# A nanobody against a Serratia tail fiber assembly protein

The starting design is a 113-residue nanobody (VHH) that sits across strands, helices and loops of a Serratia tail fiber assembly protein, using all three CDRs and some framework.

Target sequence, possibly one domain of the protein: MNYSFFYSKETGGFYDHSEKEVYEASINGWPADAVGITDDEYNSLFDGQAAGYVIVAGDDGKPYLTAPPEPTLEETRRAMAAKKAQLLDEAYTAMKPLELAVKHDMATDEEKAQLDAWERYSVLLSRVDVDNPEWPDKPE

Starting design: DVQLVESGGGLVQPGGSLRLSCAASESPLSKLGIAWYRQGPGEQRELVAVIDPVGDSGYADSVKGRFTISRDNAKNMVYLLMSNLRPEDTAVYYCNRSRNGPWGQGTQVTVSS

Co-folded model of the target and the binder:
Amino acid sequence: MNYSFFYSKETGGFYDHSEKEVYEASINGWPADAVGITDDEYNSLFDGQAAGYVIVAGDDGKPYLTAPPEPTLEETRRAMAAKKAQLLDEAYTAMKPLELAVKHDMATDEEKAQLDAWERYSVLLSRVDVDNPEWPDKPE
Amino acid sequence: DVQLVESGGGLVQPGGSLRLSCAASESPLSKLGIAWYRQGPGEQRELVAVIDPVGDSGYADSVKGRFTISRDNAKNMVYLLMSNLRPEDTAVYYCNRSRNGPWGQGTQVTVSS
């Protein structure tokens, strides 16, 4: 069986057999525990990695995909805090021209209503608990 | 799939130096043996240097003592430091995890007196 690719459990990595001669001239040489894998196996492993899976060594010295670890509670909390900050910034940005229009007596009735909607939204949003978020609906 | 982008090429005089970079943006390189290849005008692509996942390196005879391959897994980068460049080093340089491709655009190195 002629394999193009090899995996070493000891180094945790993948090698191209066509490069073997140059590796043999290196300090450590070609890995003694290298195991051949098919092109389909090689491609499937890296497709899985691109899809968020993790490549690990099995007891047989071959590489396998496994699910990534779930995010910690702290990582989840930080993501929710970042979302809250982003939505508040969006709301304040939408409100600024409406506020100026009201300040300078240039606002239409529609602009005044829109400002009120964004103000109410921003109040609800500021109260979102990042540990148990309930996101308010954005104004239209 | 791992997408690799070569950079750092240019025009240099004989005896000069260049450092080429190989970057991956979508996948870690840390599990991959990475190689530099080059293809000169009218020539076949040839293997220049390899580096394995633990940092062990090998070189083609034509570049031993002049080129150094290295990796920085924290930055997801592989480098080729080329010193004492000669006109015969003129080529498009490619980094790759496999001789079979796919190949990027490469980076042109031109050594001209």

Numbering is sequential along each chain and follows no antibody scheme. Every structure and binding outcome here comes from prediction, not measurement.

In CDR1, binder Lys31 and Gly33 pair with the backbone of target Phe14. In CDR2, binder Val50, Asp52 and Pro53 cover the area around target Tyr15 and Tyr23, while Asp56 hydrogen-bonds to the target's Ser26–Asn28 loop. CDR3 reaches target Phe5, Asp16, Ser18, Tyr42 and Phe46, and framework Tyr37 and Leu47 meet target Glu19.

Each round mutates the best binder so far, called the parent sequence, and is judged against it.

## Round 1: p.Ile51Val and p.Asp52Glu

Together, p.Ile51Val and p.Asp52Glu are predicted to diminish binding sharply. In the parent sequence, the Ile51 backbone hydrogen-bonds to target Tyr23, and Asp52 to target Tyr15. Both mutations are conservative, yet the variant cannot be placed reliably, so its contacts offer no explanation. Neither is kept.

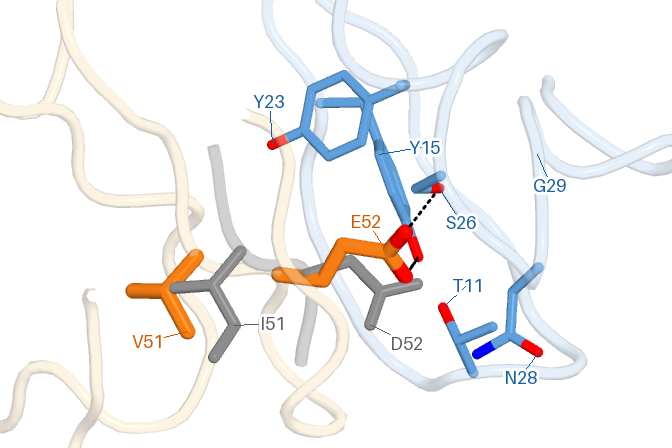
The p.Ile51Val and p.Asp52Glu sites near target Tyr15 and Tyr23, with old side chains gray, new ones orange and target residues blue. These views use one predicted model apiece and draw its polar contacts as dashes; the text counts only contacts that most of the models share.

## Round 2: p.Pro53Gly and p.Asp56Glu

Predicted binding is greatly diminished by p.Pro53Gly with p.Asp56Glu, and both are dropped. Glycine gives up proline's contact with target Gly13 and Tyr15. The longer glutamate holds target Asn28 but loses Ser26 and Ile27, and binder Gly33 loses its backbone pairing. A more flexible CDR2 may contribute.

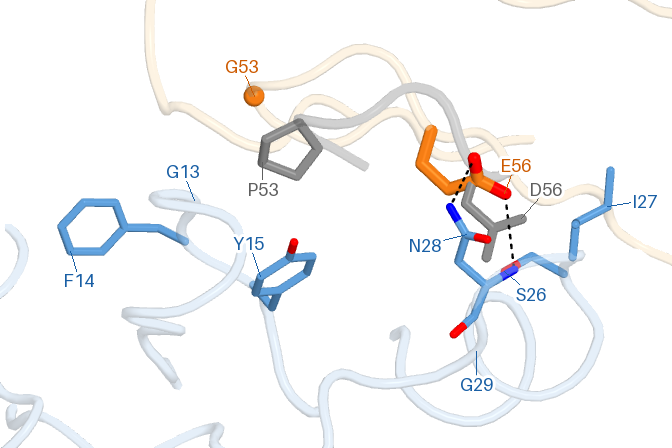
The p.Pro53Gly and p.Asp56Glu sites with target Gly13, Tyr15 and Asn28.

## Round 3: p.Leu32Asn and p.Arg99Tyr

Combining p.Leu32Asn and p.Arg99Tyr is predicted to boost binding, and both enter the parent sequence. Binder Asn32 stays against target Phe46 and adds a hydrogen bond to Tyr42, which leucine's side chain cannot make. Binder Tyr99 keeps the backbone bond to target Asp16 but loses arginine's contacts with Ser18. The new bond may explain the gain, though neither mutation is tested alone.

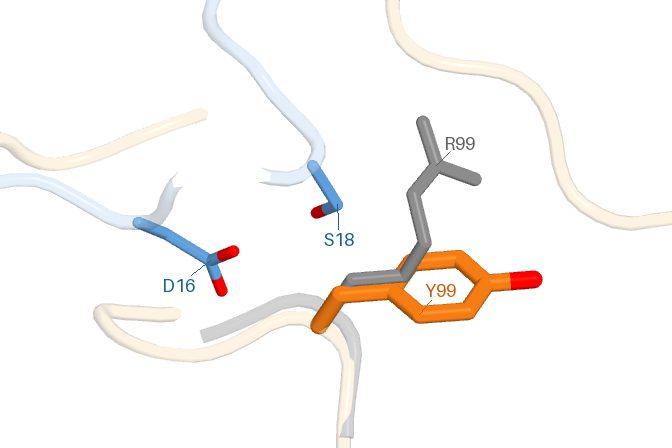
The p.Arg99Tyr site with target Asp16 and Ser18.

## Round 4: p.Lys31Ile and p.Gly33Ser

The CDR1 pair p.Lys31Ile and p.Gly33Ser is predicted to diminish binding greatly and is discarded. Binder Ser33 gains a hydrogen bond to target Tyr23, and Ile31 lies against target Phe14, Phe46 and Ile55. Hydrogen bonds to target Tyr42 and the Ile55 backbone disappear, but this trade does not explain so large a drop.

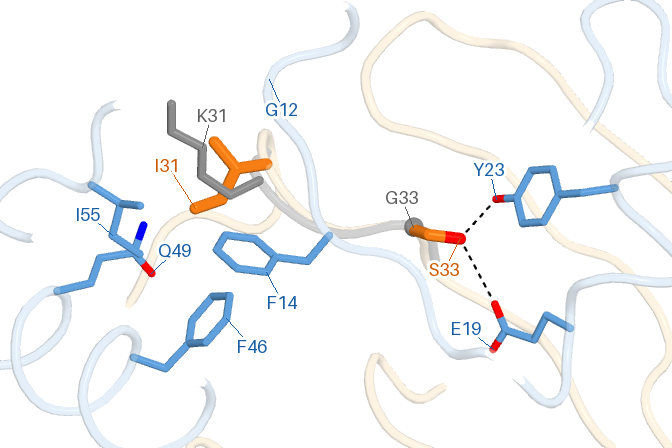
The p.Lys31Ile and p.Gly33Ser sites with target Phe14, Tyr23 and Ile55.

## Round 5: p.Ala35His and p.Asp52Thr

With p.Ala35His and p.Asp52Thr, modelled binding diminishes steeply, so the parent sequence stands. Histidine reaches target Asp16, Glu19 and Tyr23, where alanine only grazes Glu19. Threonine keeps contact with target Tyr23 but loses aspartate's hydrogen bond and packing with Tyr15, which may outweigh those additions.

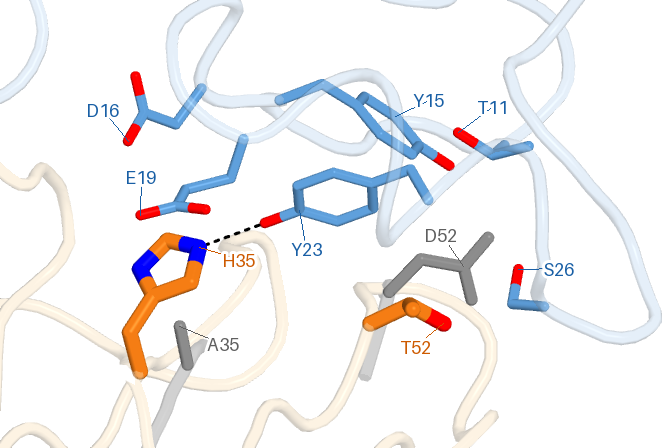
The p.Ala35His and p.Asp52Thr sites with target Tyr15, Glu19 and Tyr23.

## Round 6: p.Gly33Asn and p.Arg97Lys

Predicted binding is essentially unchanged by p.Gly33Asn and p.Arg97Lys, which are not kept. Binder Asn33 lies along target Gly13–Tyr15 and hydrogen-bonds to Tyr23, while binder position 97 stays marginal. Binder Lys31 and Asn32 lose their hydrogen bonds to the target, so gains and losses may cancel.

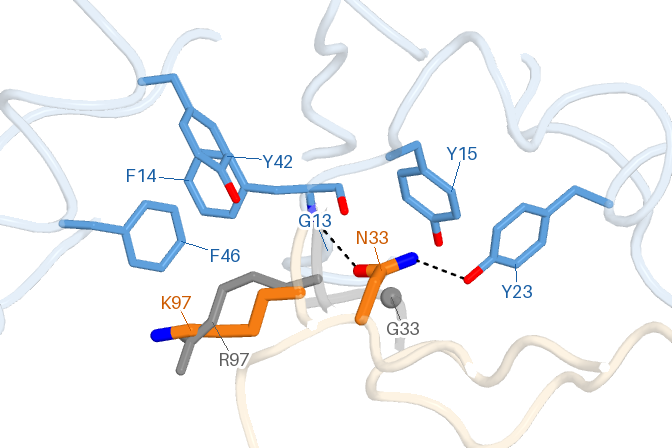
The p.Gly33Asn and p.Arg97Lys sites with target Phe14, Tyr23 and Tyr42.

## Round 7: p.Pro28His and p.Ala35Leu

The mutations p.Pro28His and p.Ala35Leu are predicted to diminish binding and are set aside. Binder position 28 moves from target Gln49 to Phe46, and leucine reaches target Glu19 and Val22. CDR3 gains contacts, but binder Lys31, Asn32 and Tyr37 each lose some, suggesting that the larger side chains displace their neighbours.

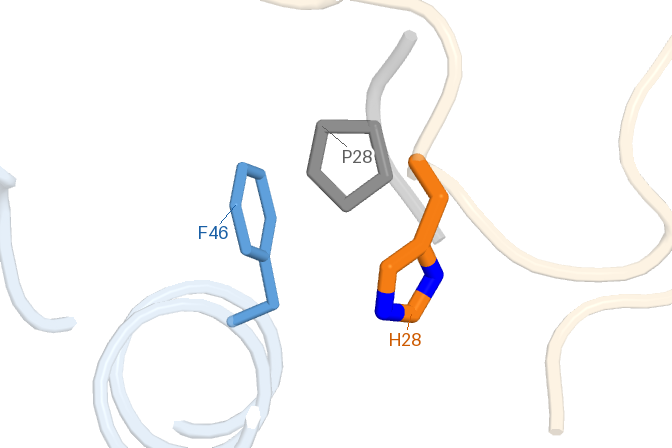
The p.Pro28His site by target Phe46, with the old binder laid onto the new pose.

## Round 8: p.Ser57Phe and p.Ser98Asp

Pairing p.Ser57Phe with p.Ser98Asp strongly diminishes predicted binding, and neither goes forward. The nanobody adopts a different pose. Its Phe57 meets target Glu19 and Val22, whereas serine skims Ser26 and Ile27, and its Asp98 loses target Phe5. Either the added bulk or the charge could drive the move.

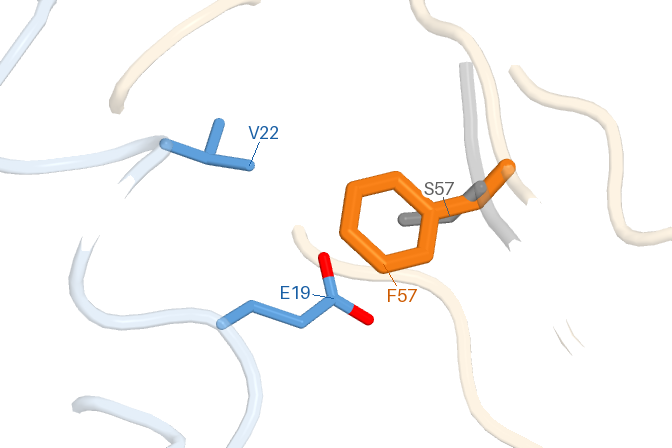
The p.Ser57Phe site by target Glu19 and Val22, with the old binder laid onto the new pose.

## Round 9: p.Asp52Glu and p.Pro53Tyr

Binding is predicted to diminish greatly with p.Asp52Glu and p.Pro53Tyr, so both are dropped. Both original residues rest against target Tyr15, and the variant has no dependable placement. As in round 1, a longer acid may fit poorly there, although tyrosine's bulk could also interfere.

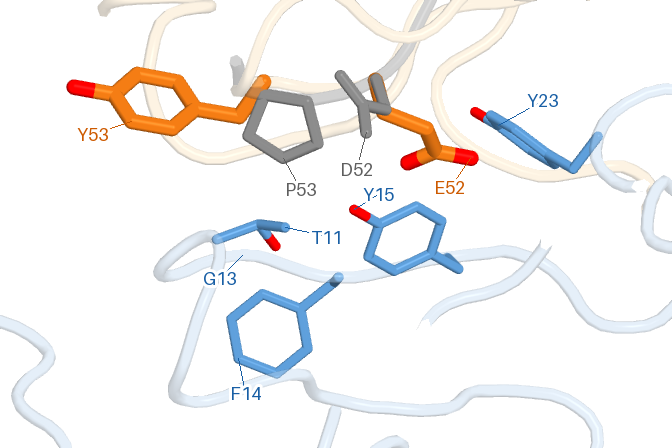
The p.Asp52Glu and p.Pro53Tyr variant laid onto the earlier pose, near target Gly13, Tyr15 and Tyr23.

## Round 10: p.Val50Ile and p.Ser98Asp

Introducing p.Val50Ile and p.Ser98Asp is predicted to diminish binding heavily, and the parent sequence stays. Isoleucine keeps valine's partners, target Glu19, Val22 and Tyr23. Binder Asp98 still touches target Phe5 but puts a negative charge beside target Asp16. Repulsion is a plausible cause, though crowding by isoleucine is not excluded.

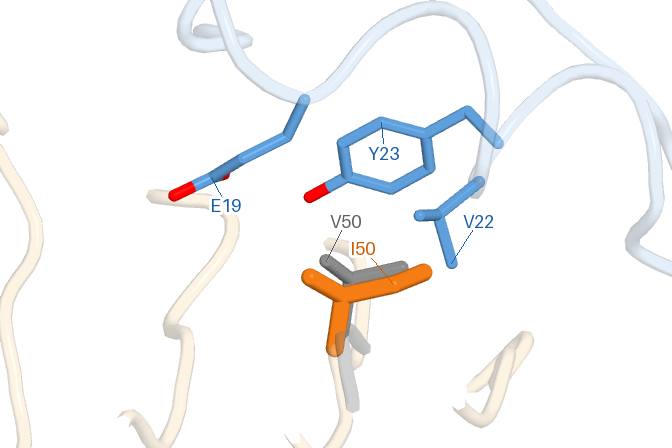
The p.Val50Ile site with target Glu19, Val22 and Tyr23.

## Round 11: p.Val50Arg and p.Ile51Val

Computed binding diminishes sharply with p.Val50Arg and p.Ile51Val, and neither is retained. No reliable complex emerges. In the parent sequence, Val50 sits against the target's Glu19–Tyr23 helix, where a long, charged arginine may lack room despite the nearby acid.

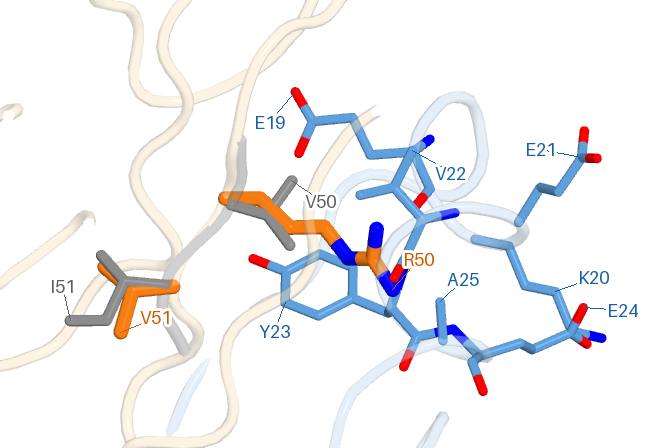
The p.Val50Arg and p.Ile51Val variant laid onto the earlier pose, near target Glu19, Val22 and Tyr23.

## Round 12: p.Ile34Tyr and p.Tyr59Arg

The pair p.Ile34Tyr and p.Tyr59Arg is predicted to diminish binding severely and is discarded. Binder Ile34 only brushes target Tyr23, as binder Tyr59 does target Val22 and Ala25, and the variant's placement is uncertain. These light contacts do not explain the loss; the nanobody's own fold may be disturbed.

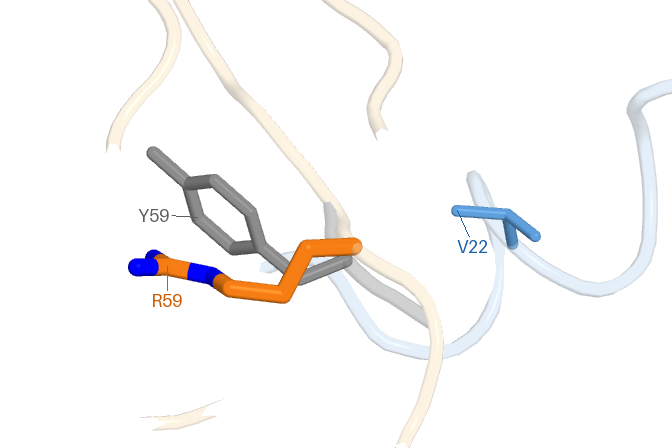
The p.Tyr59Arg site near target Val22, with the variant laid onto the earlier pose.

## Round 13: p.Leu29Ile and p.Gly33Ser

Together, p.Leu29Ile and p.Gly33Ser boost predicted binding and join the parent sequence. Binder position 29 has no stable target contact before or after. Binder Ser33 keeps glycine's backbone pairing with target Phe14, nestles against Tyr15 and Tyr23, and hydrogen-bonds to Glu19 and Tyr23. Binder Tyr37 switches from target Glu19 to Ser18.

A small hydroxyl side chain seems to suit these polar partners. However, the same serine accompanies a large drop in round 4, so its value may depend on its neighbours, and it cannot take sole credit.

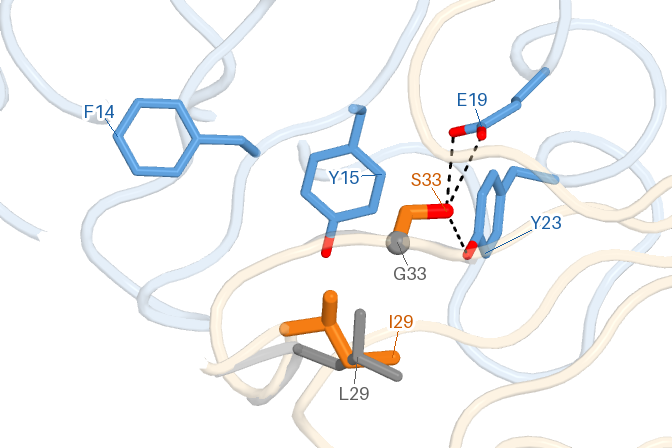
The p.Leu29Ile and p.Gly33Ser sites with target Phe14, Tyr15, Glu19 and Tyr23.

## Round 14: p.Lys31Leu and p.Asn100Ser

Modelled binding holds about level with p.Lys31Leu and p.Asn100Ser, and neither is adopted. Leucine preserves lysine's backbone pairing with target Phe14 and its contact with Ile55, suggesting that the charge is dispensable. Serine gives up only a glancing contact with target Ser4.

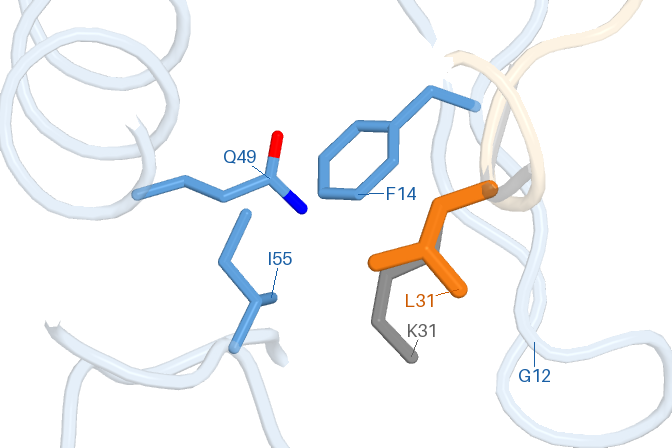
The p.Lys31Leu site with target Phe14 and Ile55.

## Round 15: p.Pro53Asn and p.Asp56Ser

In CDR2, p.Pro53Asn and p.Asp56Ser are predicted to diminish binding and are not kept. Asparagine adds hydrogen bonds to target Thr11, while serine holds target Asn28 but loses Ser26. The new bonds may not repay the loss of proline's rigidity.

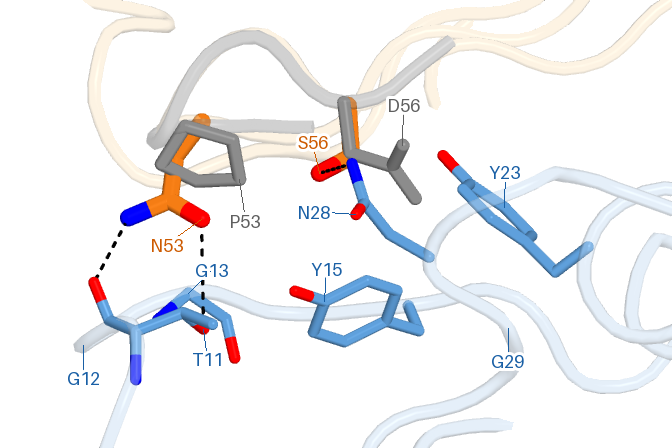
The p.Pro53Asn and p.Asp56Ser sites with target Thr11, Gly13 and Asn28.

## Round 16: p.Lys31Val and p.Asp56Asn

The combination of p.Lys31Val and p.Asp56Asn leaves predicted binding much the same, so the parent sequence stands. Valine keeps the backbone pairing with target Phe14 and trades Ile55 for Phe46. Asparagine touches target Asn28 without aspartate's hydrogen bonds, and binder Asn32 loses its bond to target Tyr42. Those bonds appear not to be essential here.

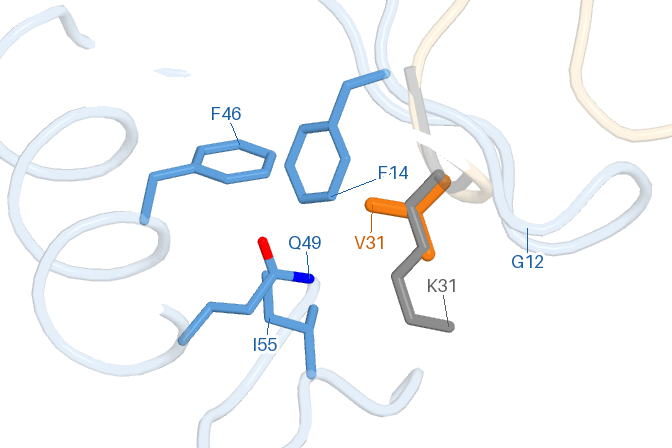
The p.Lys31Val site with target Phe14, Phe46 and Ile55.

## Round 17: p.Ser27Glu and p.Ile51Asp

Adding acids through p.Ser27Glu and p.Ile51Asp is predicted to diminish binding greatly, and both are dropped. The variant cannot be placed with confidence. In the parent sequence, Ser27 grazes target Ala50, and Ile51 bonds to target Tyr23 through its backbone. Isoleucine's side chain may support CDR2 from within, a role poorly suited to a charge.

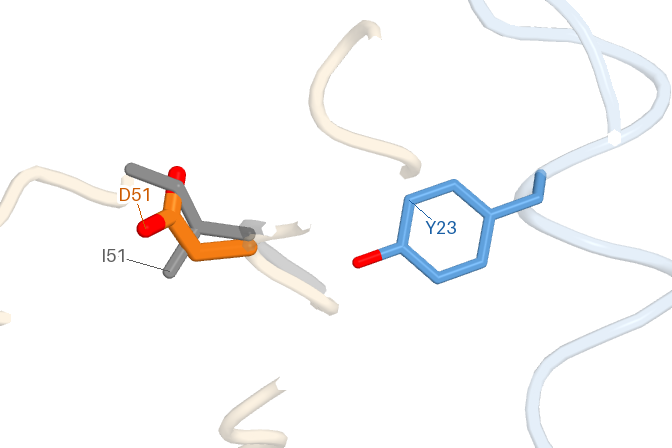
The p.Ile51Asp site near target Tyr23, with the variant laid onto the earlier pose.

## Round 18: p.Val50Phe and p.Asp52Phe

With p.Val50Phe and p.Asp52Phe, predicted binding diminishes steeply, and neither is kept. No trustworthy pose results. The rings probably crowd the space that valine and aspartate fill around target Tyr23, and phenylalanine cannot reproduce aspartate's hydrogen bond to target Tyr15.

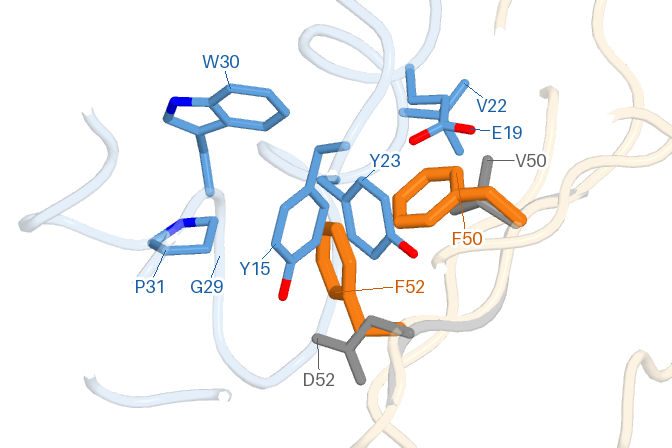
The p.Val50Phe and p.Asp52Phe variant laid onto the earlier pose, near target Tyr15, Val22 and Tyr23.

## The final design and what the target wants

The best design comes from round 13 and carries p.Leu29Ile, p.Leu32Asn, p.Gly33Ser and p.Arg99Tyr. Together they are predicted to boost binding greatly over the start, with a confidently modelled interface.

Final design: DVQLVESGGGLVQPGGSLRLSCAASESPISKNSIAWYRQGPGEQRELVAVIDPVGDSGYADSVKGRFTISRDNAKNMVYLLMSNLRPEDTAVYYCNRSYNGPWGQGTQVTVSS

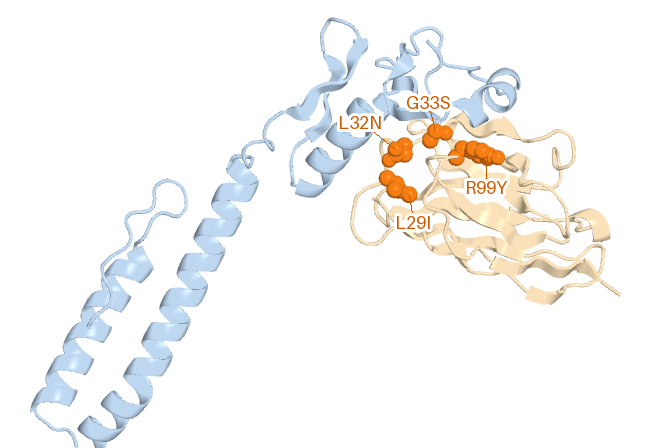
The final complex, with the target pale blue, the binder pale orange and side chains that differ from the start as orange spheres.

The predictions favor a binder whose positions 31 and 33 pair with the backbone of target Phe14, with compact side chains around target Tyr15 and Tyr23. In CDR1, they favor polar Asn32 and small Ser33, adopted alongside Tyr99 and Ile29 respectively. In CDR2, they favor aliphatic Val50 and Ile51, a short hydrogen-bonding Asp52 and a rigid Pro53. Binder position 31 appears to tolerate leucine or valine, and position 56 asparagine.

They disfavor added bulk or new charge at binder positions 50–53, larger residues at 35, and an acid at 98 beside target Asp16. Because mutations come in pairs, these preferences remain inferences, but every variant that alters binder positions 50–53 diminishes predicted binding.